Side-chain swaps in a nanobody directed at a CARD domain-containing protein

The target is a CARD domain-containing protein from Characoidei, possibly a single domain of it: LSADELSKVRLELIARVSEAVLKDVIDGLRSSNPPVLTGREANQILQANQVQEDRVGQLVDMVYNKGDVASVLMISILEQKDKHLTEKLDPEVKMNFKLQNNIFPC

The binder starts as this nanobody, numbered sequentially along its chain: QVQLVETGGGLVQPGGSLKLSCAASGSIFSKSLNGWYRQAPGKQRELVATMYGDVTYNSEDSVKGRFTISRDNAKNTVYLQMNSLKPEDTAVYYCNAKRFRGGPRDYWGQGTQVTVSS

Predicted complex (target, then binder):
Amino acid sequence: LSADELSKVRLELIARVSEAVLKDVIDGLRSSNPPVLTGREANQILQANQVQEDRVGQLVDMVYNKGDVASVLMISILEQKDKHLTEKLDPEVKMNFKLQNNIFPC
Amino acid sequence: QVQLVETGGGLVQPGGSLKLSCAASGSIFSKSLNGWYRQAPGKQRELVATMYGDVTYNSEDSVKGRFTISRDNAKNTVYLQMNSLKPEDTAVYYCNAKRFRGGPRDYWGQGTQVTVSS
């Protein structure tokens, strides 16, 4: 992702990701094979930040720094946990991540 | 134009196994997000398993440990191994590939029916 594209994804995710969805995404990233996140990394996101927006921001930054595989997987899990996310995303962001639930009913 | 074709569906008894295959008409899977979805009658389509690179993820606790996505790049094929099948796994299963090079490209197969019944 370019820095500009990452900034758009970060802002949209901060605005839309609930506390419950954040925890589900972290759990999914821990349960992938191999795991994308360690338990230490998950605790760092959840316990070192008291503000939900900072937790989402740190998740995005950490996953981005792990590379394309981690980033694509996070977006796939997020779409599964919040199926309406793509309805609210900037079309340019959608094109770069290809979120699925809006492409496939017709 | 790349086409995806699912095979391997059918009727199977509870506790049985099936292996679904998704063959591509071109080389797309190695650098794309690969996924298996399913849709039961009257329900929304749901992600079952996905992989990118060598990392895999099963989306539902109910399929965890029973379903495994894998890929053979030499054959341009993605698989879903389904074990310990239950009646609630009955659905049409769809293969999907998302390629991001040169802009997003989203490819879907036609679907294959899996029916788990006595």
């Amino acid at each position: 992702l370019s820095a500009d594209e990452l900034s758009k994804v970060r802002l949209e995710l901060i605005a839309r990701v609930s506390e419950a969805v954040l925890k589900d995404v972290i759990d999914g990233l821990r349960s992938s094979n191999p795991p994308v996140l360690t338990g230490r990394e998950a605790n760092q996101i959840l316990q070192a930040n008291q503000v939900q927006e900072d937790r989402v921001g740190q998740l995005v930054d950490m996953v981005y720094n792990k590379g394309d595989v981690a980033s694509v997987l996070m977006i796939s899990i997020l779409e599964q946990k919040d199926k309406h996310l793509t309805e609210k995303l900037d079309p340019e962001v959608k094109m770069n991540f290809k979120l699925q639930n809006n492409i496939f009913p017709c | 134009q790349v086409q995806l074709v699912e095979t391997g569906g059918g009727l199977v008894q509870p506790g049985g196994s099936l292996k679904l295959s998704c063959a591509a008409s071109g080389s797309i899977f190695s650098k794309s997000l690969n996924g298996w979805y399913r849709q039961a009658p009257g329900k929304q389509r749901e992600l079952v398993a996905t992989m990118y690179g060598d990392v895999t993820y099963n989306s539902e606790d109910s399929v965890k440990g029973r379903f495994t996505i894998s890929r053979d790049n030499a054959k341009n094929t993605v698989y879903l191994q389904m074990n310990s099948l239950k009646p609630e796994d009955t659905a049409v299963y769809y293969c999907n590939a998302k390629r991001f090079r040169g802009g997003p490209r989203d490819y879907w197969g036609q679907g294959t029916q899996v029916t788990v019944s006595s």

All structures and changes in binding described here come from prediction, not measurement.

The first candidate puts glutamate in place of Lys98 in the binder's CDR3, and in silico this swap should raise affinity for the target. The lysine only grazes target Gln100, whereas the glutamate forms a salt bridge with the target's own Lys98. The pose shifts, and binder Phe100 gains contact with target Met95. Offering an opposite charge to the target lysine is the likely source of the gain. This candidate becomes the template, the best design so far, on which later swaps are made and against which they are judged.

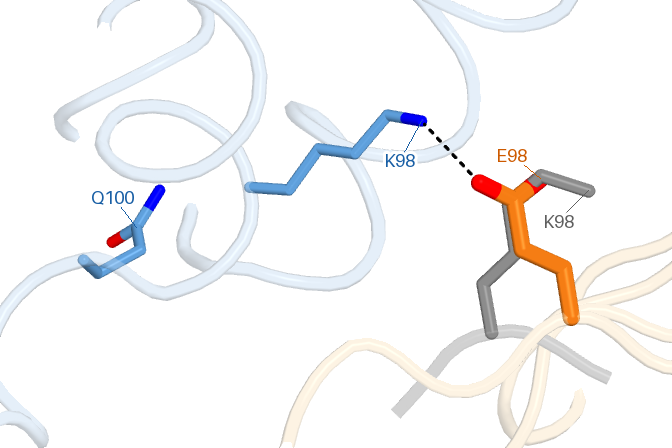
Glutamate in place of binder Lys98, near target Lys98 and Gln100, with the old side chain gray, the new one orange and target residues blue. In every panel, a dashed line is a polar contact in that particular model; the text counts only contacts that most of the models share.

Here is the call for tryptophan in place of Tyr57 in CDR2: predicted binding is up. The tyrosine lies against target Gly28 and Ile77 and hydrogen-bonds to Gln80. Tryptophan keeps those neighbors, trades the Gln80 bond for one to Ser31, and extends to Ser32 and Leu73. Its broader ring probably covers more of this largely helical surface, where glycine leaves room, while still offering a hydrogen-bond donor. Trp57 joins Glu98 in the template.

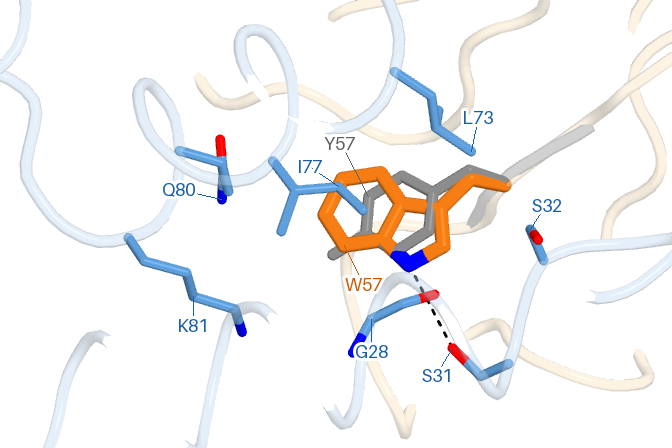
Tryptophan in place of binder Tyr57, among target Gly28, Ser31, Ser32, Leu73, Ile77 and Gln80.

With threonine in place of Ser59 in CDR2, the variant's computed affinity for the target decreases sharply. The serine rests against target Gln80, but the threonine variant cannot be placed on the target with confidence. The extra methyl group may crowd a close approach, although there is no reliable structure to show it. The template keeps Ser59.

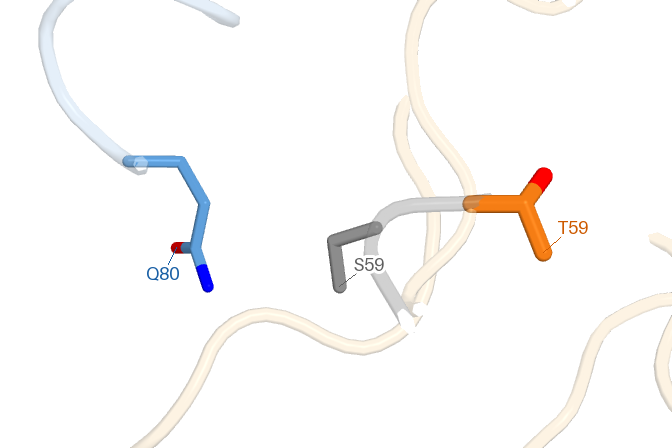
Threonine in place of binder Ser59, laid onto the template's pose beside target Gln80.

For methionine in place of Tyr52 in CDR2 together with threonine in place of Phe100 in CDR3, the model expects binding to fall steeply. Met52 retains the tyrosine's contacts with target Val69 and Val72 but loses Asp68. Phe100 spans target Val72, Met95, Lys98 and Leu99, of which the smaller, more polar threonine reaches only Leu99. Lost hydrophobic cover is a plausible cause, but the two swaps cannot be separated, and neither is kept.

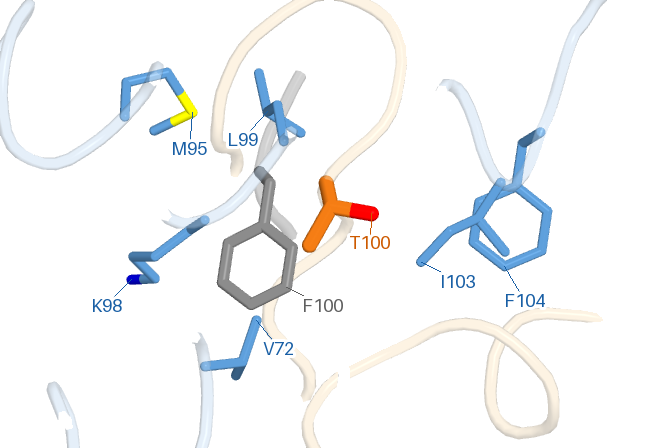
Threonine in place of binder Phe100, near target Val72, Met95, Lys98 and Leu99.

In silico, aspartate in place of Phe100 should greatly lower affinity for the target. The ring's contacts with target Val72, Met95, Lys98 and Leu99 disappear, and the aspartate finds no lasting partner. The pose shifts, and binder Tyr52 leaves target Asp68. A short, charged side chain appears ill suited to this mostly nonpolar patch, even with a target lysine at hand. The swap is discarded.

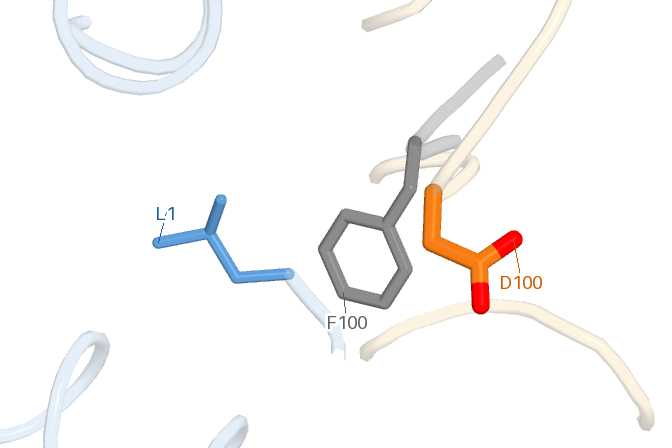
Aspartate in place of binder Phe100, with the old binder laid onto the new pose and target Leu1 drawn.

With leucine in place of Phe100, the call is that predicted binding stays about flat. Leucine keeps the contact with target Val72 while giving up Met95, Lys98 and Leu99. Set beside the aspartate and threonine candidates, which both lose Val72, this suggests that a hydrophobic side chain against that valine matters more than an aromatic ring as such. With no gain, Phe100 stays.

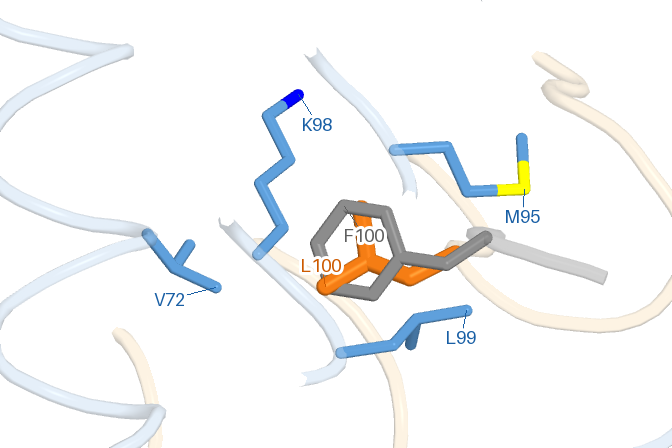
Leucine in place of binder Phe100, near target Val72, Met95, Lys98 and Leu99.

The variant with proline in place of Arg105 in CDR3 has a lower modelled affinity for the target. The arginine merely brushes target Met95, and the proline makes no persistent contact. Elsewhere, binder Tyr52 loses target Asp68 and binder Phe100 loses Met95. Since so little direct contact is at stake, the proline may act by restricting the loop's backbone. Arg105 is retained.

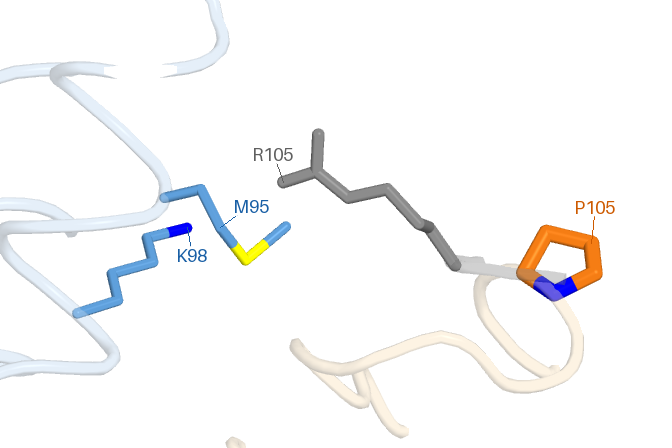
Proline in place of binder Arg105, near target Met95 and Lys98.

For serine in place of Arg101, also in CDR3, the model expects a large fall in binding. The arginine has only glancing contact with target Leu99 and Phe104, yet the serine variant has no dependable docking position. Such light contacts do not explain so large a loss. The template is unchanged.

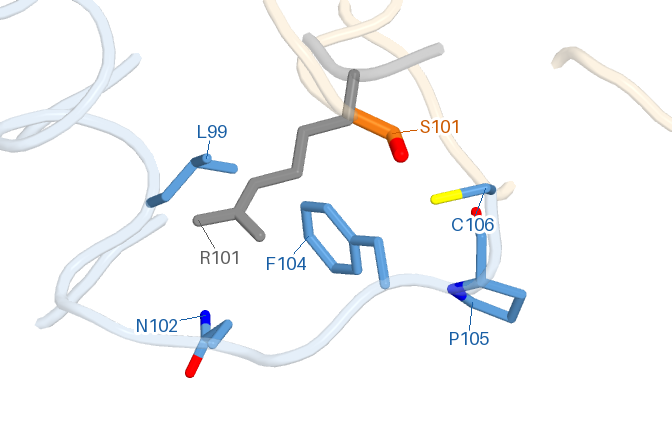
Serine in place of binder Arg101, laid onto the template's pose near target Leu99, Asn102 and Phe104.

In silico, leucine in place of Val55 in CDR2 should lower affinity considerably. Valine sits between Pro34, in a target loop, and Val69, on a target helix. Leucine holds Val69 but leaves Pro34 for Ser32 and Leu73. Both side chains are hydrophobic, so the difference probably lies in shape, with the compact valine fitting this junction better. Val55 remains.

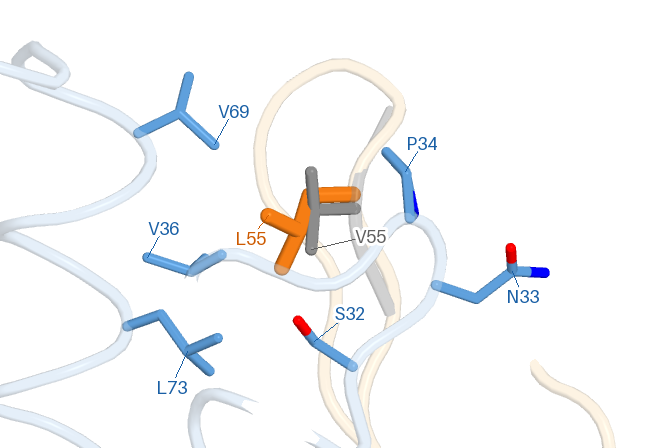
Leucine in place of binder Val55, among target Ser32, Pro34, Val69 and Leu73.

Here is the call for isoleucine in place of Trp57: predicted binding is down. Isoleucine still meets target Ser32, Leu73 and Ile77, but it loses Gly28, Gln80 and the hydrogen bond to Ser31. Binder Tyr52 and Val55 both pick up Leu73 without making good the loss. As with the earlier tyrosine, the comparison suggests that the site rewards tryptophan's breadth, and perhaps its bond to Ser31. Trp57 is kept.

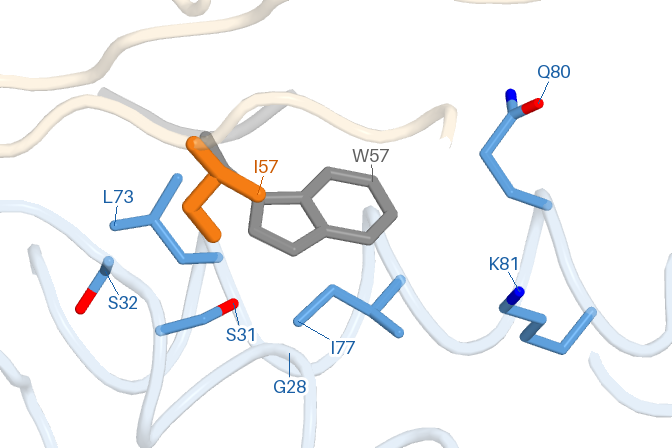
Isoleucine in place of binder Trp57, among target Gly28, Ser31, Ser32, Leu73, Ile77 and Gln80.

With asparagine in place of Thr56 in CDR2, the variant's computed affinity decreases. The threonine's main chain hydrogen-bonds to the main chain of target Asn33. Asparagine preserves that link and adds another bond to the same residue's backbone, while contact with target Leu73 passes from binder Trp57 to Val55. The added bond brings no net benefit, possibly because the neighboring side chains are disturbed. The swap is not adopted.

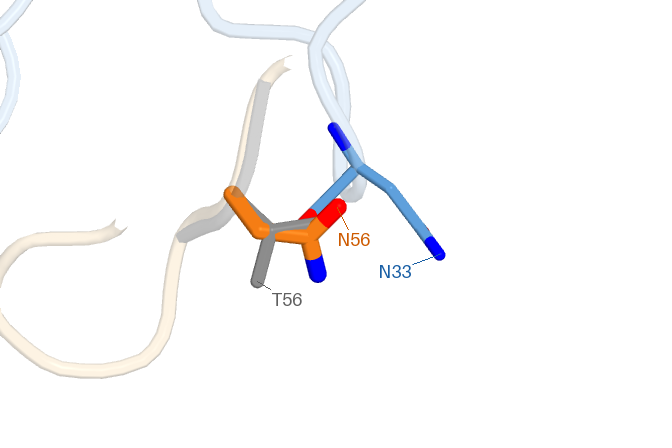
Asparagine in place of binder Thr56, beside target Asn33.

For valine in place of Thr56, the model also expects binding to fall. The main-chain bond with target Asn33 survives, the valine leans against that residue, and binder Leu47 in the framework gains a backbone hydrogen bond with target Gln80. These contacts do not account for the decline. Valine has nearly the shape of threonine, so the missing hydroxyl may matter. Thr56 stays.

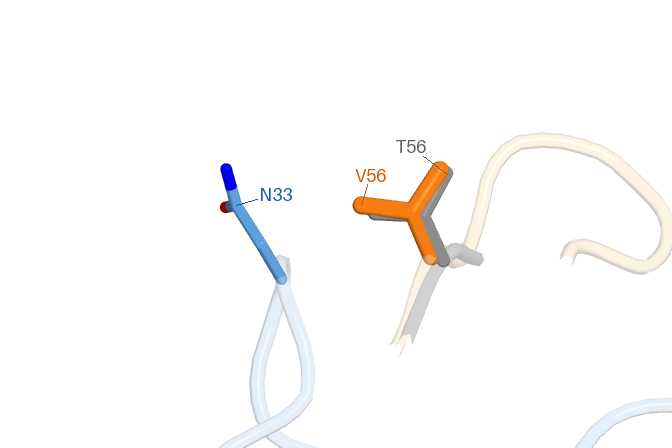
Valine in place of binder Thr56, beside target Asn33.

In silico, tyrosine in place of both Asp54 and Val55 in CDR2 should lower affinity by a wide margin. Tyr54, like the aspartate, only skims target Asn33 and Pro34. Tyr55 keeps the valine's Pro34 and Val69 and adds Val36 and Leu73, while binder Trp57 loses Leu73. Too much bulk at position 55 would agree with the leucine result, but the swap at 54 may contribute as well. Both are dropped.

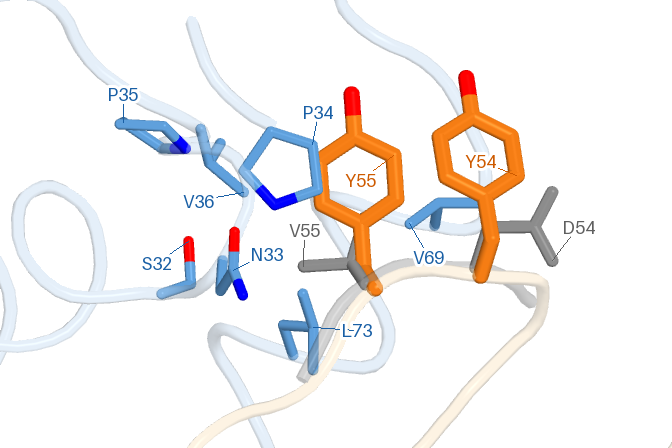
Tyrosines in place of binder Asp54 and Val55, near target Asn33, Pro34, Val36, Val69 and Leu73.

For lysine in place of Leu33 in CDR1 together with valine in place of Tyr52 in CDR2, the call is that predicted binding is up. Lys33 maintains the leucine's contact with target Val72 and adds a hydrogen bond to Ser76. Val52 keeps target Val69 and Val72 and exchanges Asp68 for Phe104, which binder Phe100 now touches too. The smaller valine may let target Phe104 settle into a hydrophobic cluster, although this candidate alone cannot divide the credit. Both swaps enter the template.

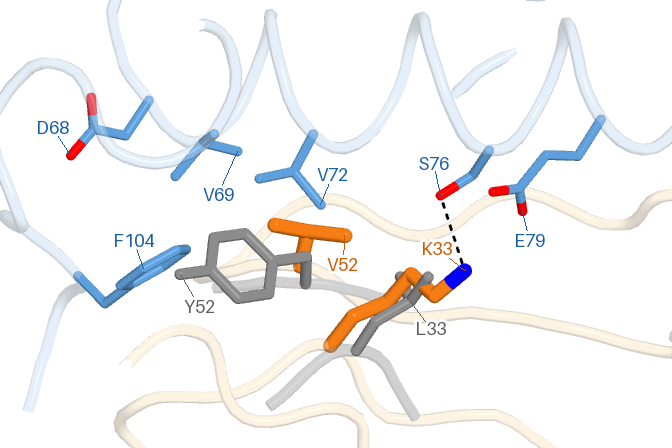
Lysine in place of binder Leu33 and valine in place of binder Tyr52, near target Asp68, Val69, Val72, Ser76 and Phe104.

The variant with tyrosine in place of Ser59 has a much lower modelled affinity. Where the serine lies against target Gln80, the tyrosine leaves the complex without a trustworthy arrangement. Threonine does the same, so a modest and a large increase in size both point, tentatively, to a shortage of room. Ser59 is retained.

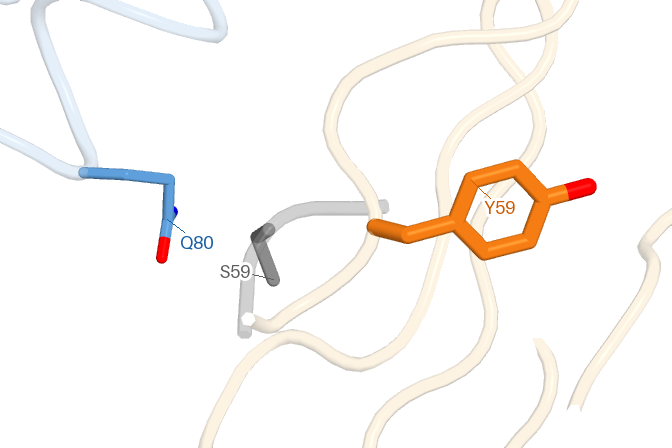
Tyrosine in place of binder Ser59, laid onto the template's pose beside target Gln80.

For isoleucine in place of Thr56, the model expects binding to fall. The main-chain bond to target Asn33 again persists, but binder Phe100 loses target Met95 and Lys98. Asparagine, valine and isoleucine all preserve that bond and all trail threonine, which suggests a role for its small, hydroxyl-bearing side chain that the contacts do not reveal. The template is unchanged.

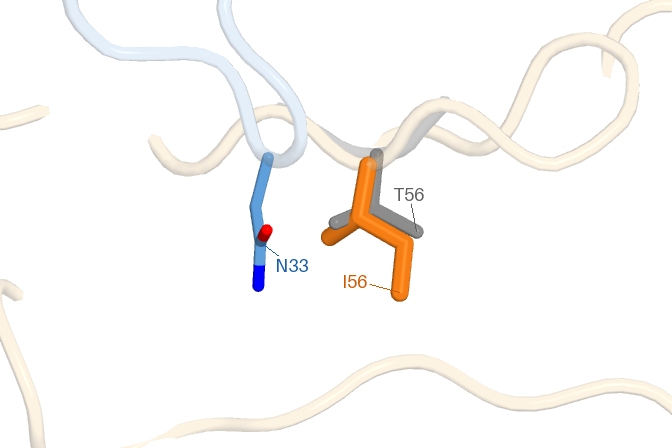
Isoleucine in place of binder Thr56, beside target Asn33.

In silico, leucine in place of Arg99 in the binder's CDR3 should not appreciably alter affinity. Neither side chain has a stable contact with the target. Binder Lys31 gains target Cys106, while binder Lys33 loses Val72 and Phe100 loses Met95 and Lys98. These rearrangements seem either to cancel or to matter little, and Arg99 stays.

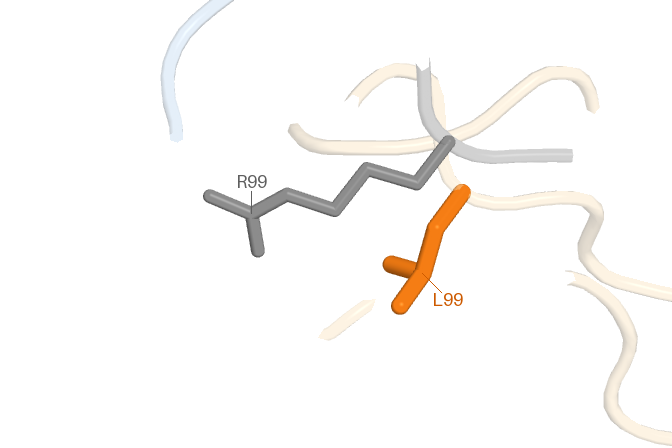
Leucine in place of binder Arg99, with no target residue close enough to be drawn.

Here is the call for leucine in place of Lys33, which restores the starting residue: predicted binding is about flat. Leucine keeps the contact with target Val72 and forfeits the hydrogen bond to Ser76, so that bond appears to add little. Because Val52 is still present, this candidate also points to the valine as the main source of the earlier paired gain. The template keeps Lys33.

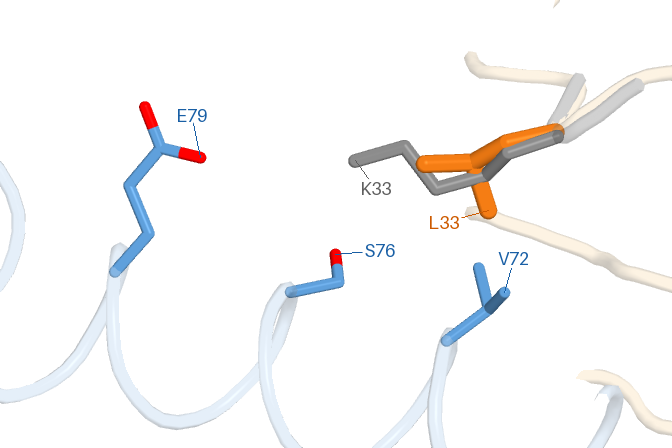
Leucine in place of binder Lys33, near target Val72, Ser76 and Glu79.

With arginine in place of Ser30 in CDR1, the variant's computed affinity is roughly maintained. The serine has no consistent contact with the target, and the longer arginine only just reaches target Phe104. The position probably lies too far out on the rim to contribute much, and the swap is not carried forward.

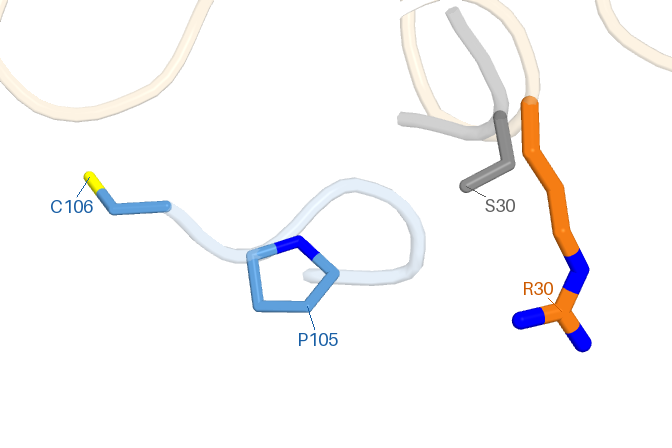
Arginine in place of binder Ser30, near target Pro105 and Cys106.

The best design overall carries Lys33, Val52, Trp57 and Glu98. It is predicted to bind far better than the starting nanobody, and its interface is modelled with confidence.

Its sequence is: QVQLVETGGGLVQPGGSLKLSCAASGSIFSKSKNGWYRQAPGKQRELVATMVGDVTWNSEDSVKGRFTISRDNAKNTVYLQMNSLKPEDTAVYYCNAERFRGGPRDYWGQGTQVTVSS

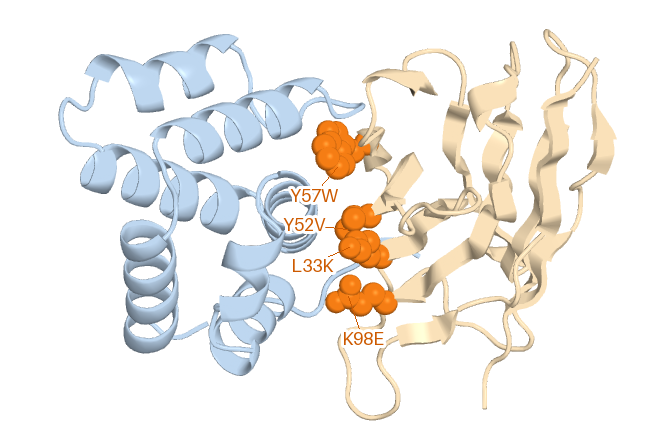
The whole final complex, with the target pale blue, the binder pale orange and the side chains that differ from the start as orange spheres.

The predictions favor a binder that covers the target's nonpolar helical surface and meets its Lys98 with an opposite charge. Glutamate at binder position 98 supplies that salt bridge. Tryptophan at 57 spans target Gly28, Ser32, Leu73, Ile77 and Gln80, with hydrogen bonds to Ser31 and, in the final model, the Gly28 backbone. Position 100 needs a hydrophobic side chain that reaches target Val72, with phenylalanine and leucine about equal. Compact valines suit position 52, against target Val69, Val72 and Phe104, and position 55, between Pro34 and Val69. Threonine is preferred at 56, where the main chain pairs with target Asn33, and serine at 59, beside Gln80. Position 33 accepts lysine or leucine against Val72, and the swaps tried at 30 and 99 make little difference.

The same predictions argue against enlarging binder positions 55 or 59, shrinking Trp57, placing aspartate at 100 or introducing proline at 105. They also favor keeping Arg101, whose replacement by serine is costly despite its light contact with the target.